Engineer: The target is a bacterial cupin domain-containing protein: MKMTTTVKNAALDGSDFAPGLREYFEYRDTGVKEATGGMYAAHVIRAVAGKEVEPLWHTHTVGFQLFFVLQGWVEFEYEDIGVVRLEKGGSAFQPPNVRHRELRHSDDLEVLEIVSPAAFATSIVEEK

The starting nanobody, numbered sequentially along its chain, is: EVQLVESGGGLVQAGGSLRLSCVASGITLSDRAMAWYRQPPGNERDWVATIMDDYTRYADSVKGRFTVSRDNAKNTLYLQMNSLEPEDTATYYCWDALDEIWGQGTLVTVSS

Predicted complex (target, then binder):
């Protein structure tokens, strides 16, 4: 199957966001997963105002994972580097299986997430 | 119904080679990215390799030693593993990255 050029503009009213697994985030699809047959995925993630994060430690079985903050801010805690705050224009690369958690975020947070492969497992892990 | 069935695991000496197979039914492997993962004893699953058409990506720990490939006529994904090390000991899983389907796994044990 050959990858094809895919173009999607955002809806001006935000109607193209959909709920995901976590009640505090919604996701806007970019079409990359389908266009690449699952080699890559890219989503815009936005905060649902008034919902709070449950800061559980996680790992992901990604090969590649990048966050890039489009709006607002988010605070992560990584086992290896501690607590970090990302603001607009900030980015985080997460290696495979790094233990991390989200502590908090602004109500207006929007983040681009790029992953490869497009789907991966998430495991909740014990705090060290 | 989608099924992924891995085979070809076994006991092999360090420095040896082994080829794993993953036979798919209910999907066409050439339509999507497929991946290999491995789970060492007592550890999390680790990504090993991904293939989509002629595009391949490898974890740094296996680059140059492992090769992912497929045979579209047999709807089968392969992982050729060369220069095996004891650290390669794991259960190896086939993964359909588009539909999020795991196989049952095949155990590879590399003895020193």
């Amino acid at each position: 199957m050959k990858m094809t050029t895919t173009v999607k503009n955002a809806a001006l009213d935000g109607s193209d966001f959909a709920p995901g697994l976590r009640e505090y985030f919604e996701y806007r699809d970019t079409g990359v997963k389908e266009a690449t047959g699952g080699m890559y995925a890219a989503h815009v993630i936005r905060a649902v105002a008034g919902k709070e994060v449950e800061p559980l430690w996680h790992t992901h079985t990604v090969g590649f994972q990048l966050f890039f903050v489009l709006q607002g801010w988010v605070e992560f805690e990584y086992e290896d580097i501690g607590v970090v705050r990302l603001e607009k224009g900030g980015s985080a690369f997460q290696p495979p299986n790094v233990r991390h958690r989200e502590l908090r975020h602004s109500d207006d947070l929007e983040v681009l997430e790029i992953v490869s492969p497009a789907a991966f497992a998430t495991s909740i892990v014990e705090e060290k | 119904e989608v099924q992924l069935v891995e085979s070809g695991g076994g006991l092999v000496q360090a420095g040896g080679s082994l080829r794993l197979s993953c036979v798919a039914s209910g999907i066409t492997l050439s339509d999507r990215a497929m991946a290999w993962y491995r789970q060492p004893p007592g550890n999390e699953r680790d990504w090993v390799a991904t293939i989509m058409d002629d595009y391949t990506r490898y974890a740094d720990s296996v680059k140059g030693r492992f090769t992912v490939s497929r045979d579209n006529a047999k709807n089968t994904l392969y992982l050729q593993m060369n220069s095996l090390e004891p650290e390669d000991t794991a259960t190896y899983y086939c993964w359909d990255a588009l539909d999020e389907i795991w196989g049952q796994g095949t155990l590879v044990t590399v003895s020193s």

Analyst: All structures and binding effects here are inferred by computation rather than observed.

Engineer: What happens in the first trial, with binder Asp53 to Arg and Arg57 to Val?

Analyst: The pair is expected to hurt. Asp53, in CDR2, hydrogen-bonds to the backbone of target Met1, while Arg57 grazes target Met39 and Tyr40. The variant has no reliable placement, so the cause is unclear. The starting design remains the template, the best design so far.

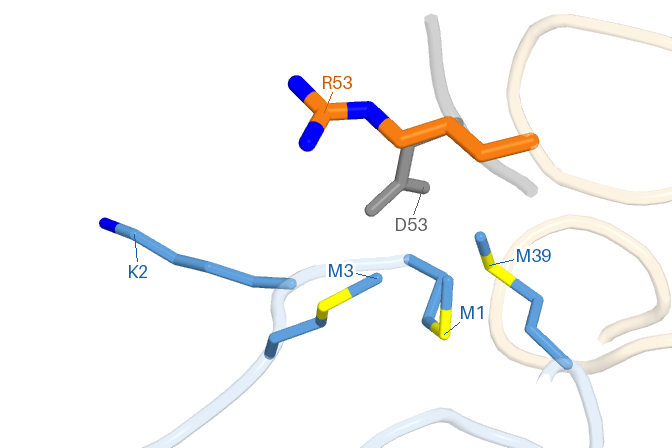
Binder Asp53 to Arg near target Met1, Lys2 and Met3, with the old side chain gray, the new one orange and target residues blue. Throughout, dashed lines are the polar contacts of just the one model drawn; some don't hold up in repeat predictions, and the text doesn't count them.

Engineer: And binder Asp31 to Glu with Leu98 to Glu?

Analyst: These mutations are also expected to hurt. Leu98, in CDR3, rests against target Lys33 and Gly37, while Asp31 hardly reaches the target. Glutamate might pair with that lysine, but no dependable pose supports the idea.

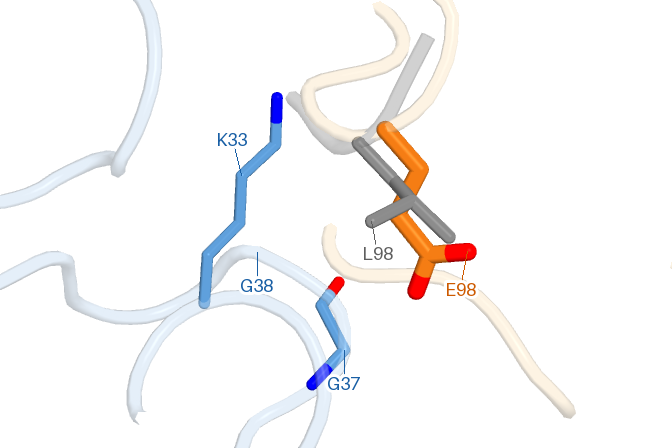
Binder Leu98 to Glu, laid onto the template's pose beside target Lys33, Gly37 and Gly38.

Engineer: What about binder Thr50 to Ile and Trp95 to Phe?

Analyst: Together they are expected to help greatly, and this becomes the template. Ile50 keeps threonine's contact with target Met39 and adds Pro117, plausibly suiting that nonpolar patch better. Phe95 lies against target Ala119, as tryptophan does. Binder Arg57 gains a hydrogen bond to target Ser116, while binder Arg45 and Asp53 lose theirs. Neither mutation can take sole credit.

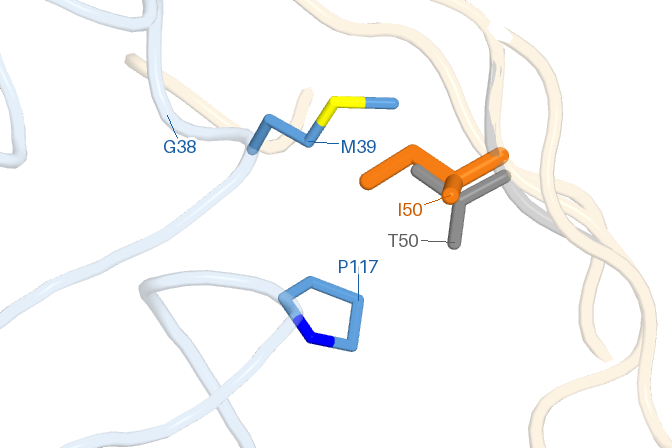
Binder Thr50 to Ile beside target Gly38, Met39 and Pro117.

Engineer: How do binder Ile50 to Tyr and Tyr55 to His fare?

Analyst: They are expected to hurt badly. In the template, Ile50 meets target Met39 and Pro117, and Tyr55 meets target Met3 and Met39. Both CDR2 changes could disturb this hydrophobic cluster, though the new arrangement is uncertain.

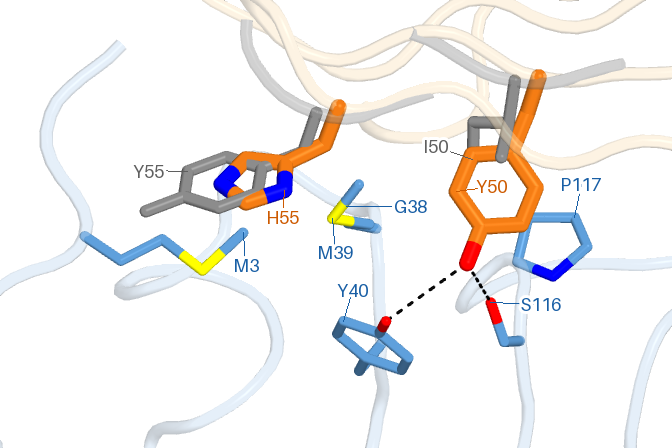
Binder Ile50 to Tyr and Tyr55 to His near target Met3, Met39 and Pro117.

Engineer: Binder Asp31 to Arg with Asp53 to Thr?

Analyst: That is expected to hurt. Both positions only brush target Met1 before and after. Position 53 loses a faint touch on target Lys2, and binder Met52 gains contact with target Thr36. These small shifts don't explain the result.

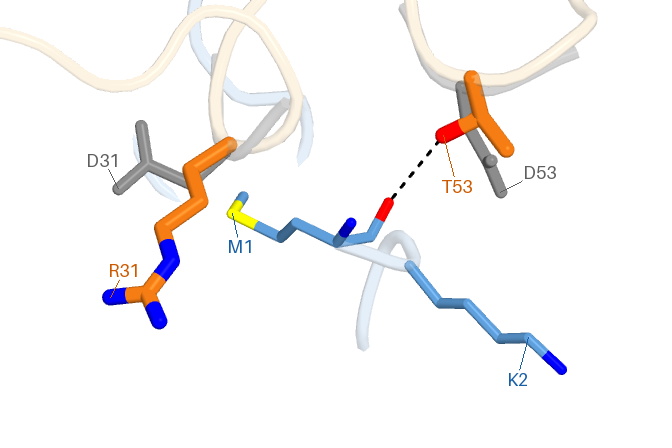
Binder Asp53 to Thr and Asp31 to Arg near target Met1 and Lys2.

Engineer: What does binder Ile50 to Val do alone?

Analyst: It is expected to hurt. Valine still reaches target Met39 and Pro117 but, one carbon smaller, probably fills the space less well. Binder Tyr55 also loses contact with target Met3, although binder Glu44 picks up target Ser123.

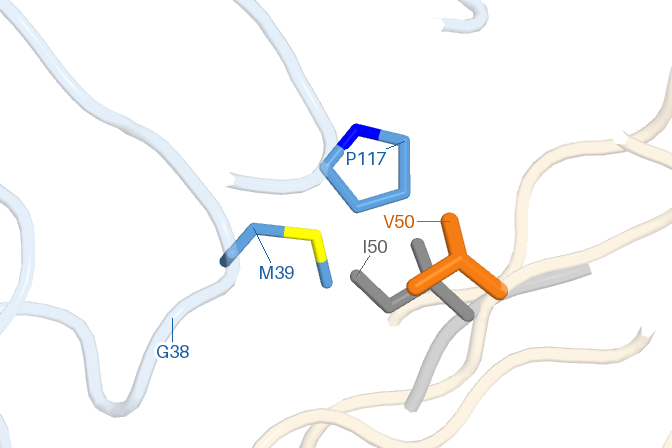
Binder Ile50 to Val beside target Gly38, Met39 and Pro117.

Engineer: And binder Met52 to Tyr?

Analyst: This mutation is expected to help, and it joins the template. Tyrosine keeps target Met3 and Met39, gives up Met1 and adds Thr36 and Gly37, so its broad ring may cover this surface better. Binder Arg45 regains its backbone hydrogen bond to target Asn97, though binder Glu100 loses its salt bridge with target Lys33.

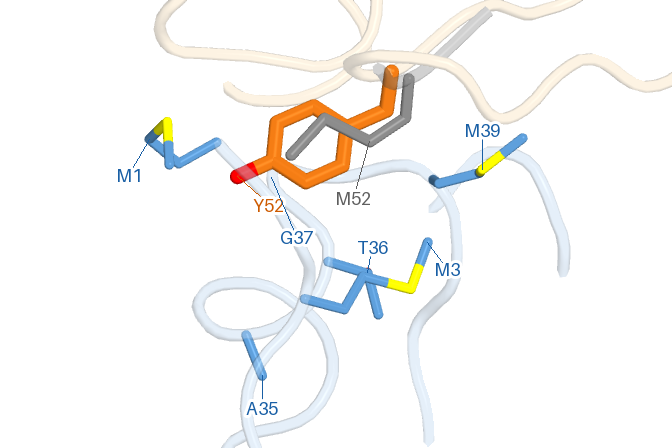
Binder Met52 to Tyr among target Met1, Met3, Thr36, Gly37 and Met39.

Engineer: What comes of binder Ala33 to Arg and Ala97 to Val?

Analyst: They are expected to hurt severely. Ala33, in CDR1, makes a backbone-to-backbone hydrogen bond with target Gly37 and nestles against Gly38 and Met39, probably leaving little room for arginine. Ala97 only skims the target around Pro117. With no trustworthy pose, the two effects can't be separated.

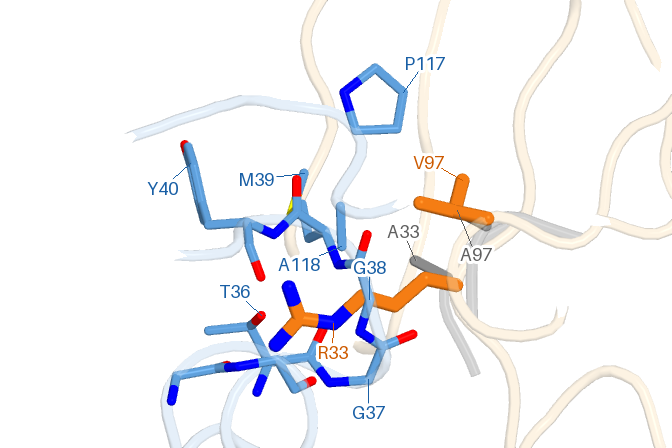
Binder Ala33 to Arg and Ala97 to Val, laid onto the template's pose near target Gly37, Gly38, Met39 and Pro117.

Engineer: How about binder Ile50 to Val with Glu100 to Asp?

Analyst: The combination is expected to hurt. Val50 keeps the same target partners, and position 100 trades contact with target Ala119 for a salt bridge to Lys33. Binder Arg45 loses its hydrogen bond, and binder Tyr55 loses target Met39. The new charge pair apparently doesn't offset those losses and the smaller valine.

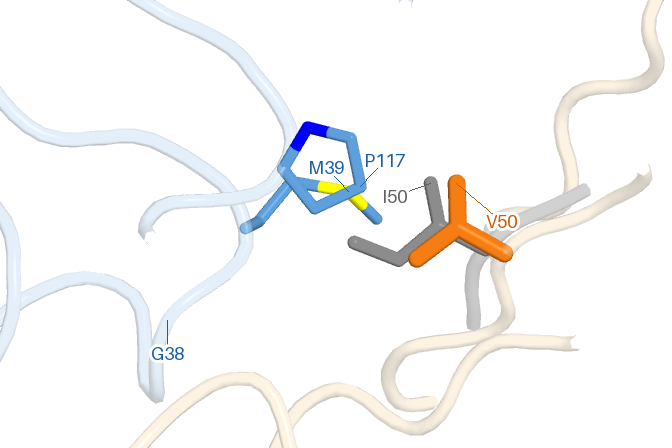
Binder Ile50 to Val next to target Gly38, Met39 and Pro117.

Engineer: And binder Asp53 to Ile with Leu98 to Ala?

Analyst: These are expected to help, and both enter the template. Ile53 adds target Lys2 to the existing Met1 contact, plausibly favoring their nonpolar portions. Ala98 sheds leucine's packing but keeps the backbone hydrogen bond to target Lys33. Next door, binder Ala97 now meets target Pro117 and bonds backbone to backbone with Ala119, so CDR3 may settle closer. Either mutation could supply the gain.

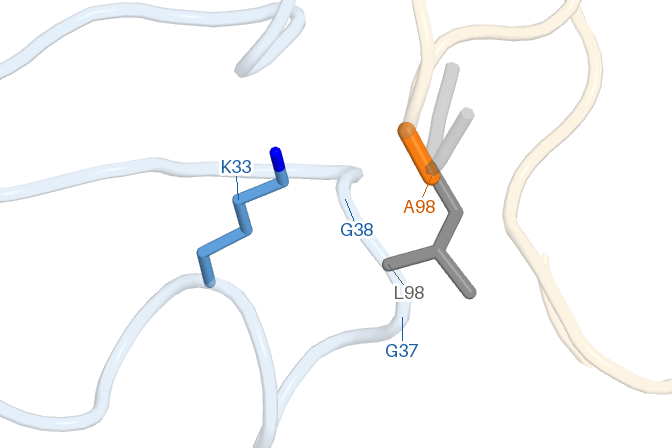
Binder Leu98 to Ala beside target Lys33, Gly37 and Gly38.

Engineer: What follows from binder Ile50 to Glu and Tyr52 to Gly?

Analyst: They are expected to hurt a great deal, and no credible complex emerges. Glutamate would put a charge against nonpolar target Met39 and Pro117, while glycine removes the ring covering target Met3, Thr36 and Gly37. Either could be costly.

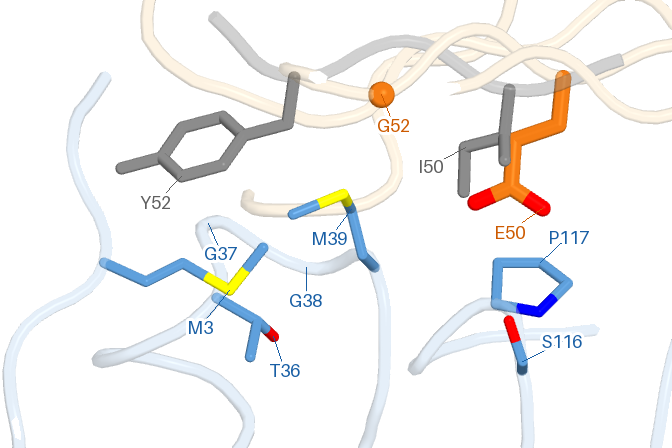
Binder Tyr52 to Gly and Ile50 to Glu near target Met3, Thr36, Met39 and Pro117.

Engineer: Binder Tyr55 to Met, by itself?

Analyst: That is expected to hurt sharply. In the current template, Tyr55 hydrogen-bonds to the backbone of target Met3. Methionine still touches target Met3 and Met39 but lacks that bond, and binder Arg45 and Arg57 lose bonds to target Asn97 and Tyr40. Despite some gains elsewhere, hydrophobic contact alone seems insufficient here.

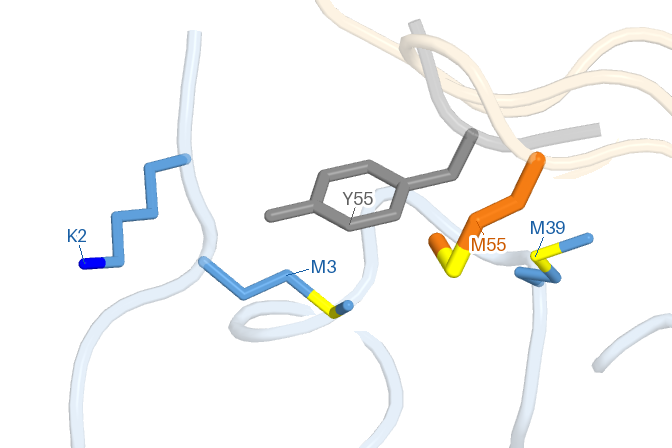
Binder Tyr55 to Met beside target Lys2, Met3 and Met39.

Engineer: What about binder Ile50 to Val with Tyr52 to Arg?

Analyst: This pair is expected to hurt badly, and its pose is unresolved. Valine is unfavorable in an earlier trial yet keeps its contacts, so I suspect an added cost from replacing the ring against target Met3 and Met39 with a flexible, charged chain.

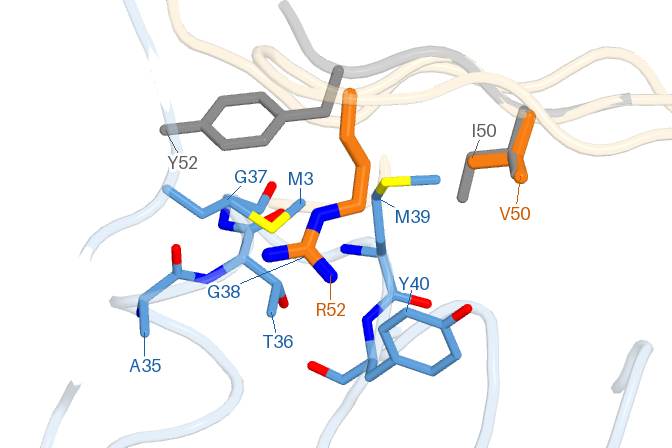
Binder Tyr52 to Arg and Ile50 to Val, laid onto the template's pose near target Met3, Thr36, Gly37 and Met39.

Engineer: And binder Ile50 to Val with Tyr55 to Lys?

Analyst: Those too are expected to hurt greatly. Besides trimming position 50, they swap the ring bonded to target Met3 for a charge beside two target methionines. That may be the trouble, but the variant can't be placed reliably.

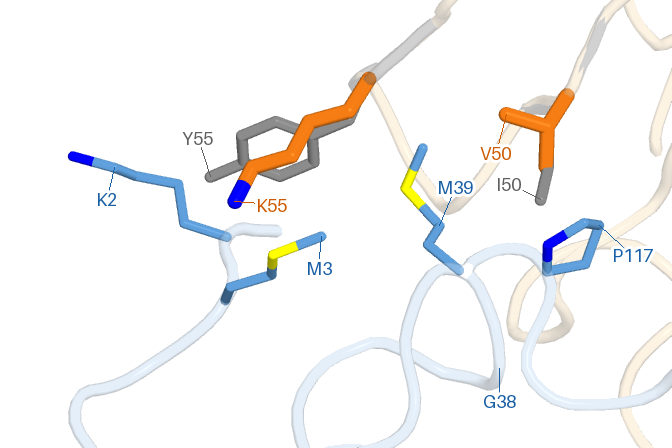
Binder Ile50 to Val and Tyr55 to Lys, laid onto the template's pose near target Met3, Met39 and Pro117.

Engineer: How do binder Arg32 to Asn and Tyr55 to Phe fare?

Analyst: They are expected to hurt severely. Position 32 grazes target Gly37 either way. Phe55 keeps both methionine contacts but has no hydroxyl to bond with target Met3, and binder Ala97 loses its hold on target Pro117 and Ala119. The missing hydroxyl is a likely cause, though this trial doesn't isolate it.

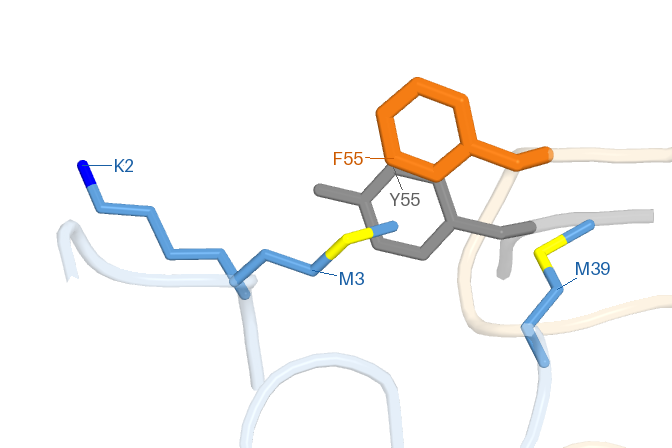
Binder Tyr55 to Phe beside target Lys2, Met3 and Met39.

Engineer: What does binder Tyr55 to Arg do?

Analyst: It is expected to hurt a great deal, leaving no convincing pose. Arginine can donate hydrogen bonds, but presumably can't reproduce tyrosine's ring against target Met3 and Met39 or the position of its hydroxyl.

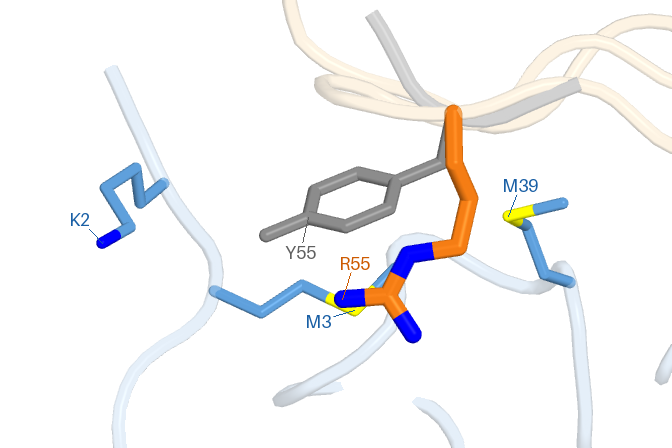
Binder Tyr55 to Arg, laid onto the template's pose beside target Lys2, Met3 and Met39.

Engineer: And binder Ile50 to Tyr alone?

Analyst: Even alone, it is expected to hurt badly. The new contacts can't be assigned, but the space isoleucine fills against target Met39 and Pro117 is probably too tight for tyrosine.

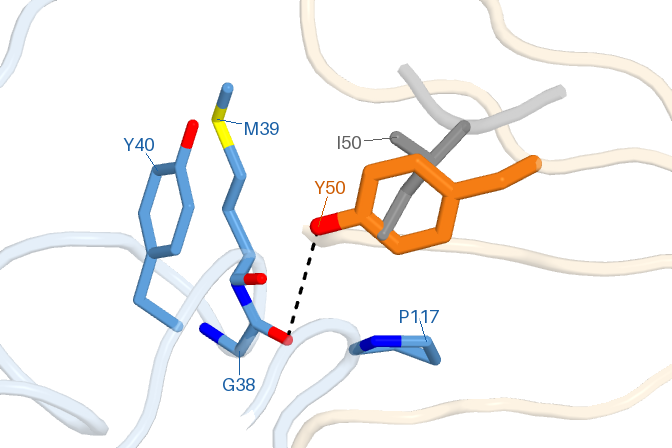
Binder Ile50 to Tyr beside target Gly38, Met39, Tyr40 and Pro117.

Engineer: What about binder Ala33 to Val with Ile53 to Thr?

Analyst: Together they are expected to hurt severely, with no dependable pose. Branched valine may crowd the backbone bond to target Gly37, and threonine offers less nonpolar surface to target Met1 and Lys2. Their shares are unknown.

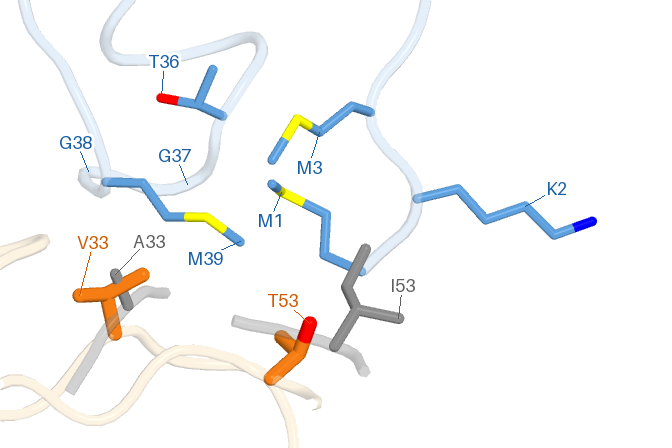
Binder Ala33 to Val and Ile53 to Thr near target Met1, Lys2, Gly37 and Met39.

Engineer: Which design comes out best overall?

Analyst: The template carrying Thr50 to Ile, Met52 to Tyr, Asp53 to Ile, Trp95 to Phe and Leu98 to Ala. Its interface is confidently modelled, and it is predicted to bind far better than the start.

Its sequence is: EVQLVESGGGLVQAGGSLRLSCVASGITLSDRAMAWYRQPPGNERDWVAIIYIDYTRYADSVKGRFTVSRDNAKNTLYLQMNSLEPEDTATYYCFDAADEIWGQGTLVTVSS

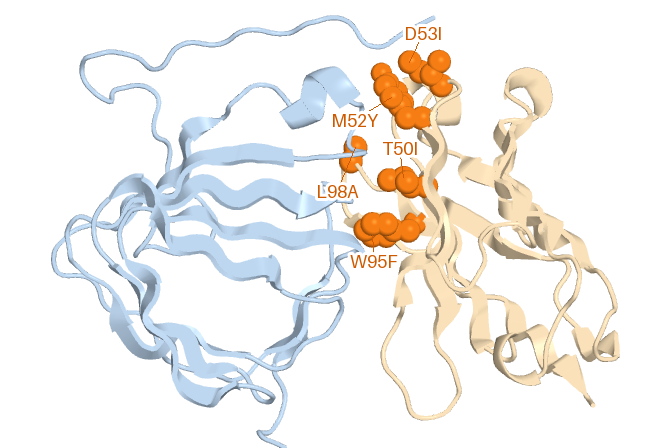
The final complex, with the target pale blue, the binder pale orange and side chains that differ from the start as orange spheres.

Engineer: So what does this target want from a binder?

Analyst: The predictions favor a closely fitted, largely hydrophobic CDR2 around target Met39 and the target's N-terminus. That means isoleucine at binder position 50, a tyrosine ring at 52, and tyrosine at 55 for both packing and a hydrogen bond to the backbone of target Met3. Ile53 and Ala98 are favored as a pair, and Phe95 is supported only alongside Ile50.

Binder Ala33 and Ala97 make backbone bonds to target Gly37 and Ala119 and seem best kept small, though that evidence comes from paired mutations. Binder Arg57 bonds to target Tyr40 and Ser116, while the binder's framework residues Tyr37 and Glu44 through Trp47 engage target Thr61, Gly63, Asn97 and Pro117.

The predictions disfavor shrinking or enlarging Ile50, replacing Tyr55, and putting charges at binder positions 50, 52 or 55. A salt bridge to target Lys33 appears in several poorer variants, so it seems not worth gaining at the expense of the fit around target Met39.